Designing a minibinder against flavin reductase from Paraburkholderia

Target sequence: MTRSQERKMDCTGVIQYPPVNESTFRNAMSKLVGSVHIVTSTGLSGDVGMTATAVCPISLVPPTLLVCLNQRSRTHDVAIASGVLSVNVLSDDQKILAEQFGIVSGGDMSARFASACWSRRSTGAPLLDNCAVALDCRVDSAHQVGTHSVLFCTVVDVTTYEKDGVLLYGARRYARYGLTR

Starting binder sequence: MYRYDQFKDEKALNKFLTLLAKKAKSPKVDKAIETFRSTDDPDIKERSLDQVERLAVREGGLGIKDFRELAKEAN

Structure prediction before any mutation:
């Protein structure tokens, strides 16, 4: 009889696949290196924004992306209510701005926006001037998954800036990635 | 102005808030709207509108389509 790990089954004979714990998953996800973004929206009470890494392109036609936002954030609620958001890909020299919008509690939203220059185009969501690329988006749908919502968005306007690099985040630290040689 | 292109006047916004309250069926949303309507203090108005939006999502369960439809009806 070979030694093997037995699979756990419930009382119906179905193989169980229990999820990993939060700490194990958080540590594993820290290895997932990616671009740093500021996601903004605008609502009845003004502009909101937060630093986010969970942005993924989906389709070229139509031009779509997804953004994952914590359900407890103001930015999440306002994006649901307004149906608009922006995704601003940060350049490698914008770490301080990323940190300012990454403050989870107690932050003054007006002070965050005052530290940079912003434009508006199609949706009215604030678009970051002089980032790597600013994406103006219409939110098509949102789906709740655990602590977050996945927001599916159509990109309706794009502003690209001449930048030498982008800001990355991974292993719980920031890094720079060069776009030019 | 309250959204970039959503409401052109105070009458449309007030109609939207009434429709939102009816759809959300939340005492917390009702109270936030009452606060907005009962004051001239711009800071309290701003904070109460923030609460209306957030509570309509969190307590009322309203989604993107709901807000879009109510805004269209109000205008």
């Amino acid at each position: 009889m070979t030694r093997s790990q037995e699979r756990k089954m419930d009382c119906t004979g179905v193989i169980q696949y229990p999820p990993v714990n939060e700490s194990t998953f958080r540590n594993a996800m820290s290895k997932l290196v990616g671009s740093v973004h500021i996601v903004t929206s605008t609502g009845l009470s003004g502009d909101v924004g937060m630093t986010a890494t969970a942005v993924c392109p989906i389709s070229l036609v139509p031009p779509t992306l997804l953004v994952c936002l914590n359900q407890r954030s103001r930015t999440h609620d306002v994006a649901i209510a307004s149906g608009v958001l922006s995704v601003n890909v940060l350049s490698d020299d914008q770490k301080i701005l990323a940190e300012q919008f990454g403050i989870v509690s107690g932050g003054d939203m007006s002070a965050r926006f005052a530290s940079a220059c912003w434009s508006r185009r199609s949706t009215g969501a604030p678009l970051l001037d002089n980032c790597a690329v600013a994406l103006d988006c219409r939110v098509d749908s949102a789906h709740q998954v655990g602590t977050h919502s996945v927001l599916f968005c159509t990109v309706v306007d794009v502003t690209t800036y001449e930048k030498d690099g982008v800001l990355l985040y991974g292993a719980r630290r920031y890094a720079r990635y060069g776009l030019t040689r | 102005m309250y959204r970039y292109d959503q409401f052109k006047d105070e009458k449309a916004l007030n109609k939207f808030l009434t429709l939102l309250a009816k759809k959300a069926k939340s005492p917390k949303v009702d109270k936030a709207i009452e606060t907005f309507r009962s004051t001239d203090d711009p800071d309290i108005k701003e904070r109460s509108l923030d609460q209306v939006e957030r509570l309509a999502v969190r307590e009322g369960g309203l989604g993107i389509k709901d807000f879009r439809e109510l805004a269209k009806e109000a205008n």

Every structure and binding outcome described here was predicted by computation, and none was measured.

Trial 1. The mutation V57F replaced a valine in the binder's third helix that rested against target I80. It underperformed the starting design in silico by a wide margin. No reliable bound arrangement was predicted, so new contacts could not be read. The ring may have been too bulky for this spot.

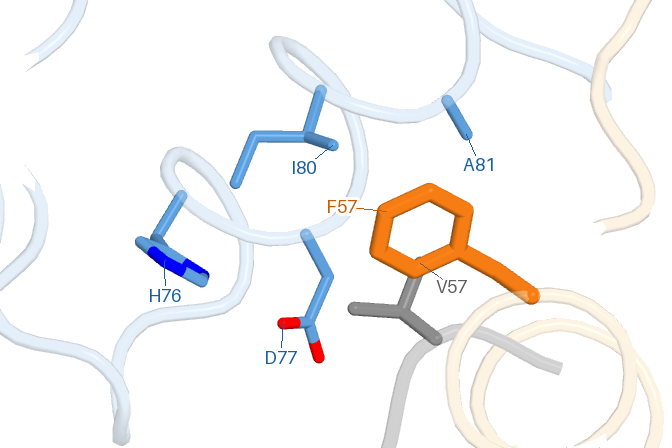
V57F near target D77, I80 and A81, with the old side chain in gray, the new one in orange and target residues in blue. The close-ups each come from a single predicted structure, whose polar contacts are dashed; only those that persist from model to model count as bonds in the text.

Trial 2. F67M changed a phenylalanine in the binder's fourth helix that lay against target A81. The variant came out behind in the prediction. Methionine still touched A81, but a flexible chain probably covered this small nonpolar patch less well than a rigid ring.

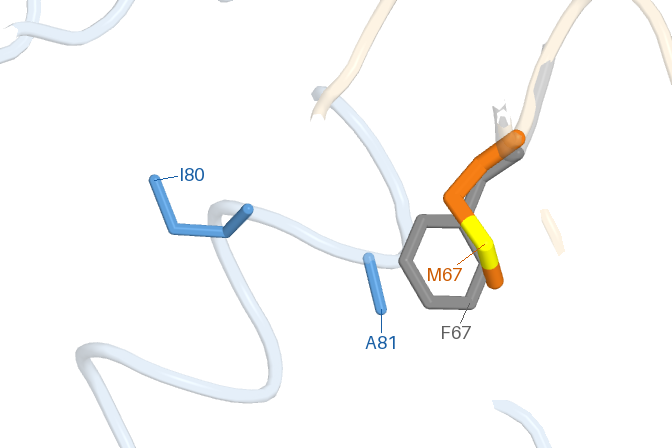
F67M beside target I80 and A81.

Trial 3. I64V shortened a fourth-helix side chain that met target I80, V139 and S141. The mutation was expected to enhance affinity and was kept. Valine held on to I80 and V139, though not S141 in this model. Perhaps the smaller residue let the helix settle more comfortably.

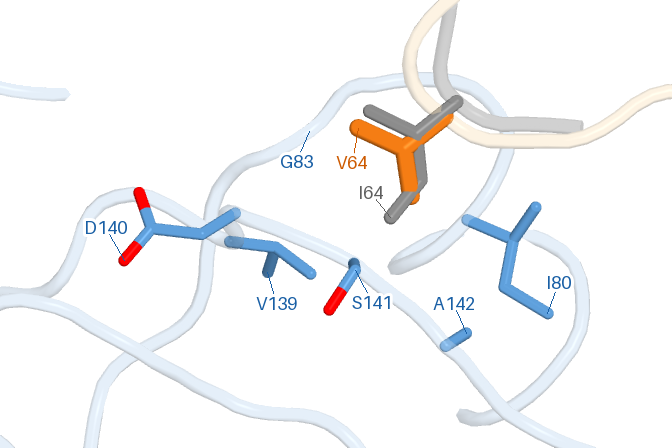
I64V with target I80, V139 and S141.

Trial 4. R58Q removed a third-helix arginine that formed a salt bridge with target D77, hydrogen-bonded to the backbone of target Q71 and R72, and leaned on R72 and D77. By the score, it was far inferior to the best design so far. Glutamine hydrogen-bonded to D77 and the Q71 backbone but lost the salt bridge and R72. These losses may have contributed.

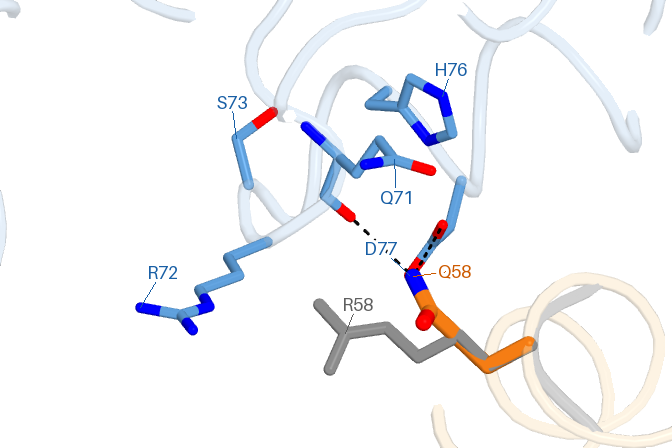
R58Q facing target Q71, R72 and D77.

Trial 5. E53D shortened a third-helix glutamate that touched target G43, L44 and A81 and hydrogen-bonded to the L44 backbone. The change was expected to reduce affinity. Aspartate kept the hydrogen bond but no longer reached G43, and binder L13 lost touch with L44. With the charge unchanged, length seemed to matter.

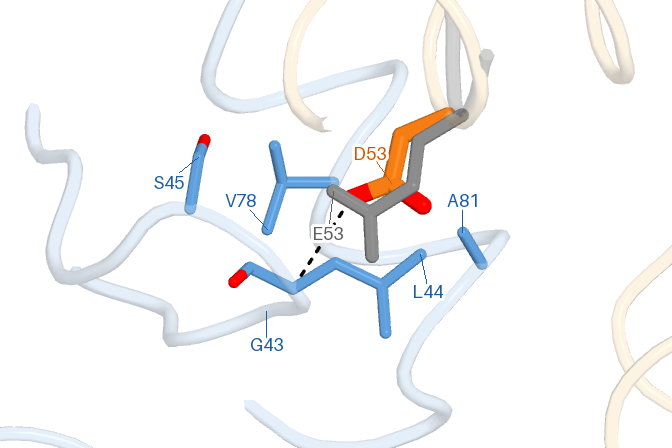
E53D among target G43, L44 and A81.

Trial 6. R58H put histidine in place of the arginine that engaged target Q71, R72 and D77. The prediction was about level with the best design so far, and arginine stayed. Histidine hydrogen-bonded to D77 and the Q71 backbone, much as glutamine had, and also lay against Q71. The salt bridge thus appeared dispensable, and the contacts did not clearly explain why histidine fared so much better than glutamine.

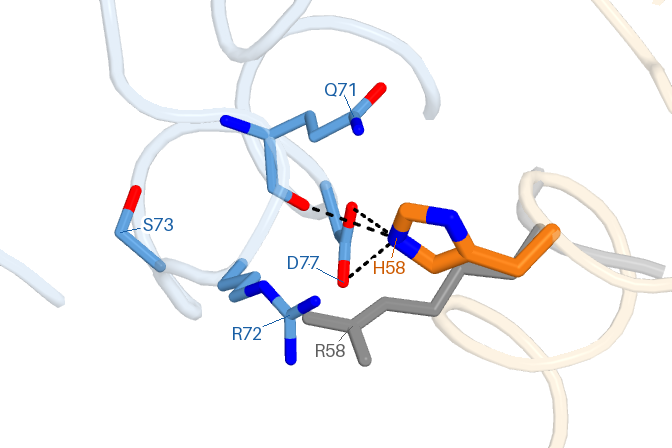
R58H with target Q71, R72 and D77.

Trial 7. D50Y replaced a third-helix aspartate that hydrogen-bonded to target S45 and formed a salt bridge with target R74. It outperformed the best design so far in silico and was carried forward. Tyrosine lay against target R74, D77 and V78 and hydrogen-bonded to D77, while binder E46 took over the pairing with R74 and binder E53 the bond to S45. The gain plausibly came from covering more of the target helix while neighbors maintained the polar contacts.

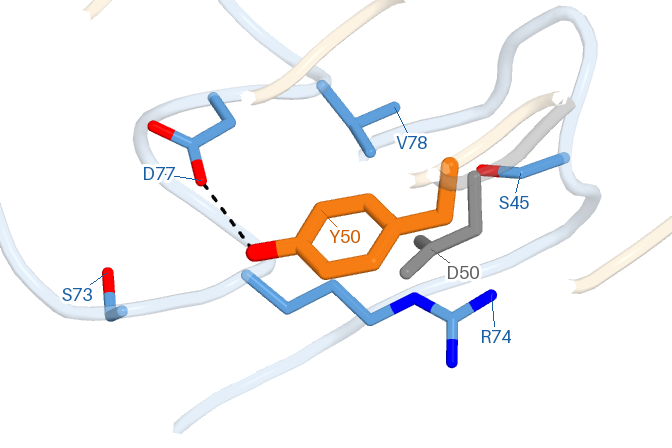
D50Y with target S45, R74, D77 and V78.

Trial 8. E53N substituted a shorter, neutral amide for the glutamate that now hydrogen-bonded to target S45 and the L44 backbone and touched L44 and A81. It came out far behind in the prediction. Asparagine retained only the A81 contact, and binder R3 lost its links to target T42 and D47. Together with E53D, this suggested that the target loop called for both the reach and the carboxylate of glutamate.

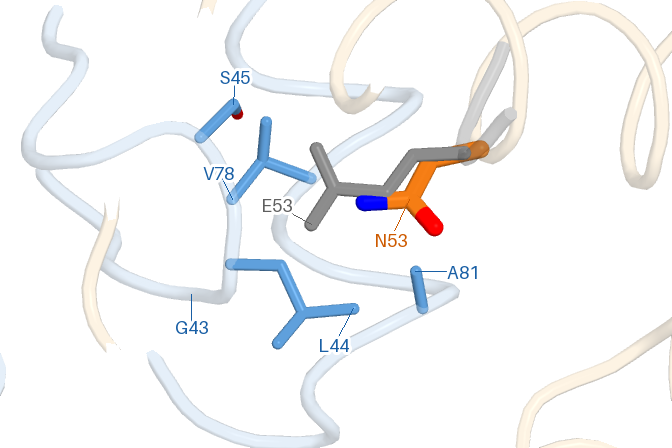
E53N near target L44, S45 and A81.

Trial 9. E46T changed the third-helix glutamate that touched target S45 and paired with target R74. Predicted affinity was essentially unchanged, and the mutation was not adopted. Threonine kept the S45 contact without the salt bridge, which therefore seemed to contribute little.

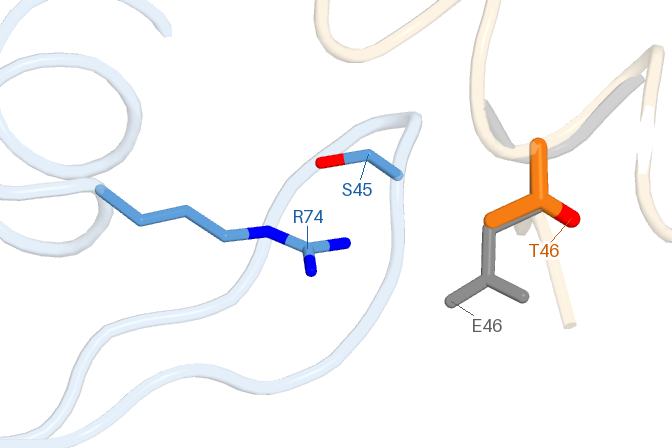
E46T beside target S45 and R74.

Trial 10. R54Y exchanged a third-helix arginine that by now only rested against target D77. The variant was inferior by the score. Tyrosine merely grazed D77, and binder L13 and F16 both lost contact with target L44. Arginine's flexibility and positive charge probably suited this acidic neighbor better.

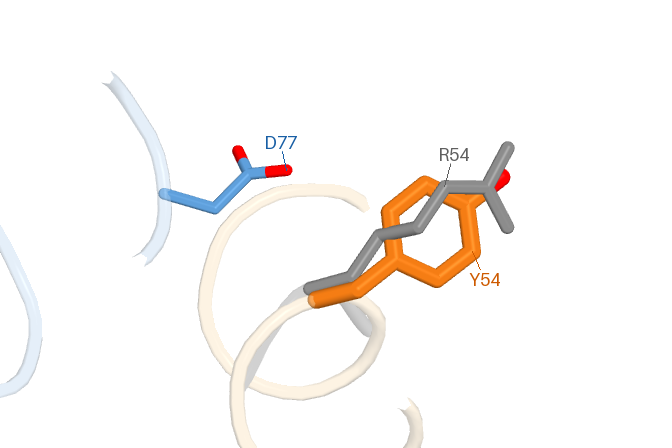
R54Y next to target D77.

Trial 11. Y50P replaced the tyrosine that covered target R74, D77 and V78 and hydrogen-bonded to D77. A large reduction in affinity was predicted. Proline touched only target S45, and binder R3 and L13 lost contacts with target L44. Besides giving up the ring, the mutation may have distorted the binder's helix, since proline cannot donate a backbone hydrogen bond.

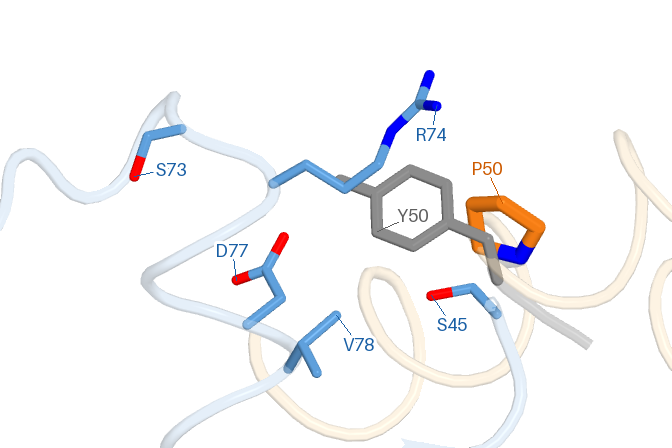
Y50P with target S45, R74, D77 and V78.

Trial 12. Y50F removed just the hydroxyl through which the same tyrosine bonded to target D77. It underperformed in silico. The ring still met target R74 and V78 but not D77, and a new salt bridge from binder R54 to D77 did not make up the difference. The comparison implied that the hydroxyl itself was useful.

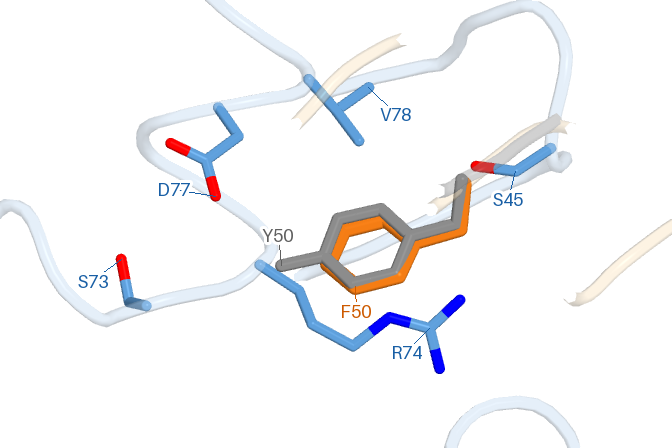
Y50F against target R74, D77 and V78.

Trial 13. R58E reversed the charge of the arginine that paired with target D77 and bonded to the backbone of target Q71 and R72. The design came out behind in the prediction. Glutamate lost those bonds and sat close to the likewise negative D77, so repulsion was a likely factor. Charge could not be the whole story, however, because neutral glutamine had cost more in an earlier design.

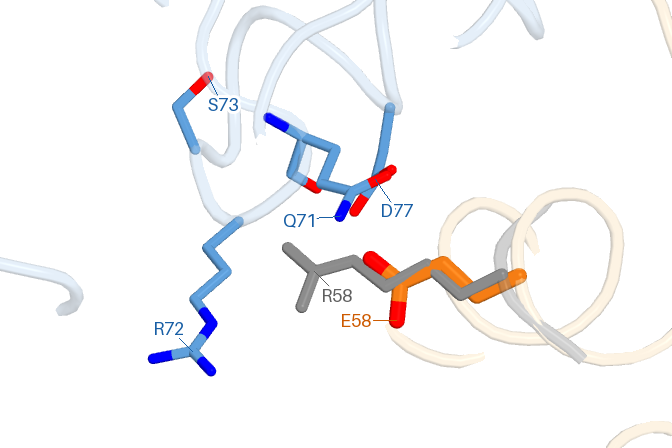
R58E facing target Q71, R72 and D77.

Trial 14. Y50V put a small, branched side chain in place of the tyrosine spanning target R74, D77 and V78. This was expected to reduce affinity. Valine touched target S45 and R74 but reached neither D77 nor V78. Nonpolar character alone apparently could not replace a long ring with a polar tip.

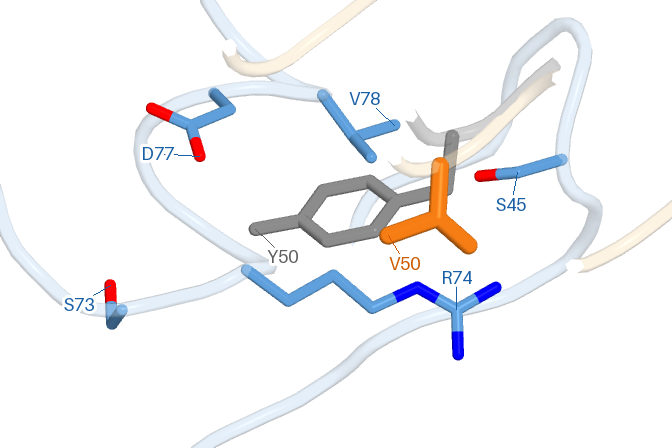
Y50V with target S45, R74, D77 and V78.

Trial 15. A71R lengthened a fourth-helix alanine that had no consistent contact with the target. The variant was superior by the score and became the best design so far. Arginine hydrogen-bonded to the backbone of target A81 and S82 and lay against S82, and binder Q6 also engaged S82. Backbone carbonyls at the end of a helix are good partners for arginine, which probably explained the gain.

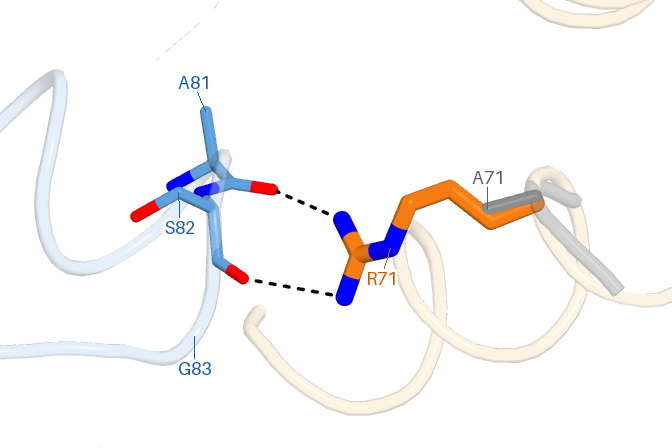
A71R beside target A81 and S82.

Trial 16. R71F swapped the arginine bonded to the backbone of target A81 and S82 for an aromatic residue. It underperformed in silico. Phenylalanine found no lasting contact, and binder Q6 lost its hydrogen bond to S82. The site appeared to reward hydrogen-bond donors rather than bulk.

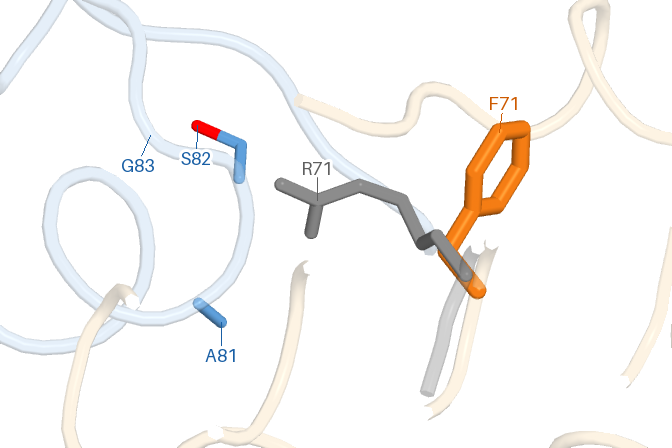
R71F near target A81 and S82.

Trial 17. V64W enlarged the valine that, in the current model, touched target I80, V139 and S141. The prediction put it behind the best design so far. Tryptophan spread further, onto target S82, G83, D140 and A142, but binder Q6 lost S82 and binder L13 lost target L44. The large ring may have shifted the binder, consistent with valine's earlier advantage over isoleucine.

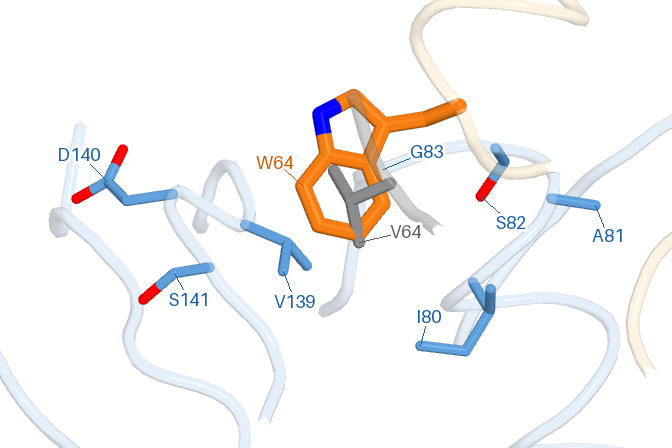
V64W among target I80, S82, G83, V139, D140 and S141.

The best design overall carried D50Y, I64V and A71R. It far outperformed the starting design in silico, and its interface was predicted with confidence.

Final binder sequence: MYRYDQFKDEKALNKFLTLLAKKAKSPKVDKAIETFRSTDDPDIKERSLYQVERLAVREGGLGVKDFRELRKEAN

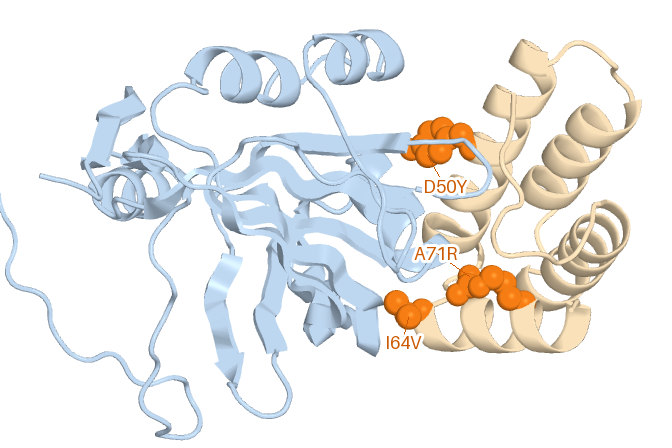
The whole final complex, with the target in pale blue, the binder in pale orange and the side chains that differ from the start as orange spheres.

The predictions favored a binder that held both the target loop around L44 and the target helix from R74 to S82. At the loop, they favored glutamate at binder position 53, bonding to L44 and S45, with binder F7, L13, F16 and L49 gathered around L44. Along the helix, they favored tyrosine at binder position 50, arginine at 54 and arginine or histidine at 58, all meeting target D77. Near target I80 and A81, they preferred compact valines at binder positions 57 and 64 and phenylalanine at 67, with arginine at 71 reaching the backbone of target A81 and S82. Binder position 46 tolerated threonine.

The predictions argued against large rings at binder positions 57 and 64, tyrosine at 54, methionine at 67, phenylalanine at 71, a shorter side chain at 53, and glutamine or glutamate at 58. At position 50, they disfavored losing the hydroxyl or the ring, and proline most of all.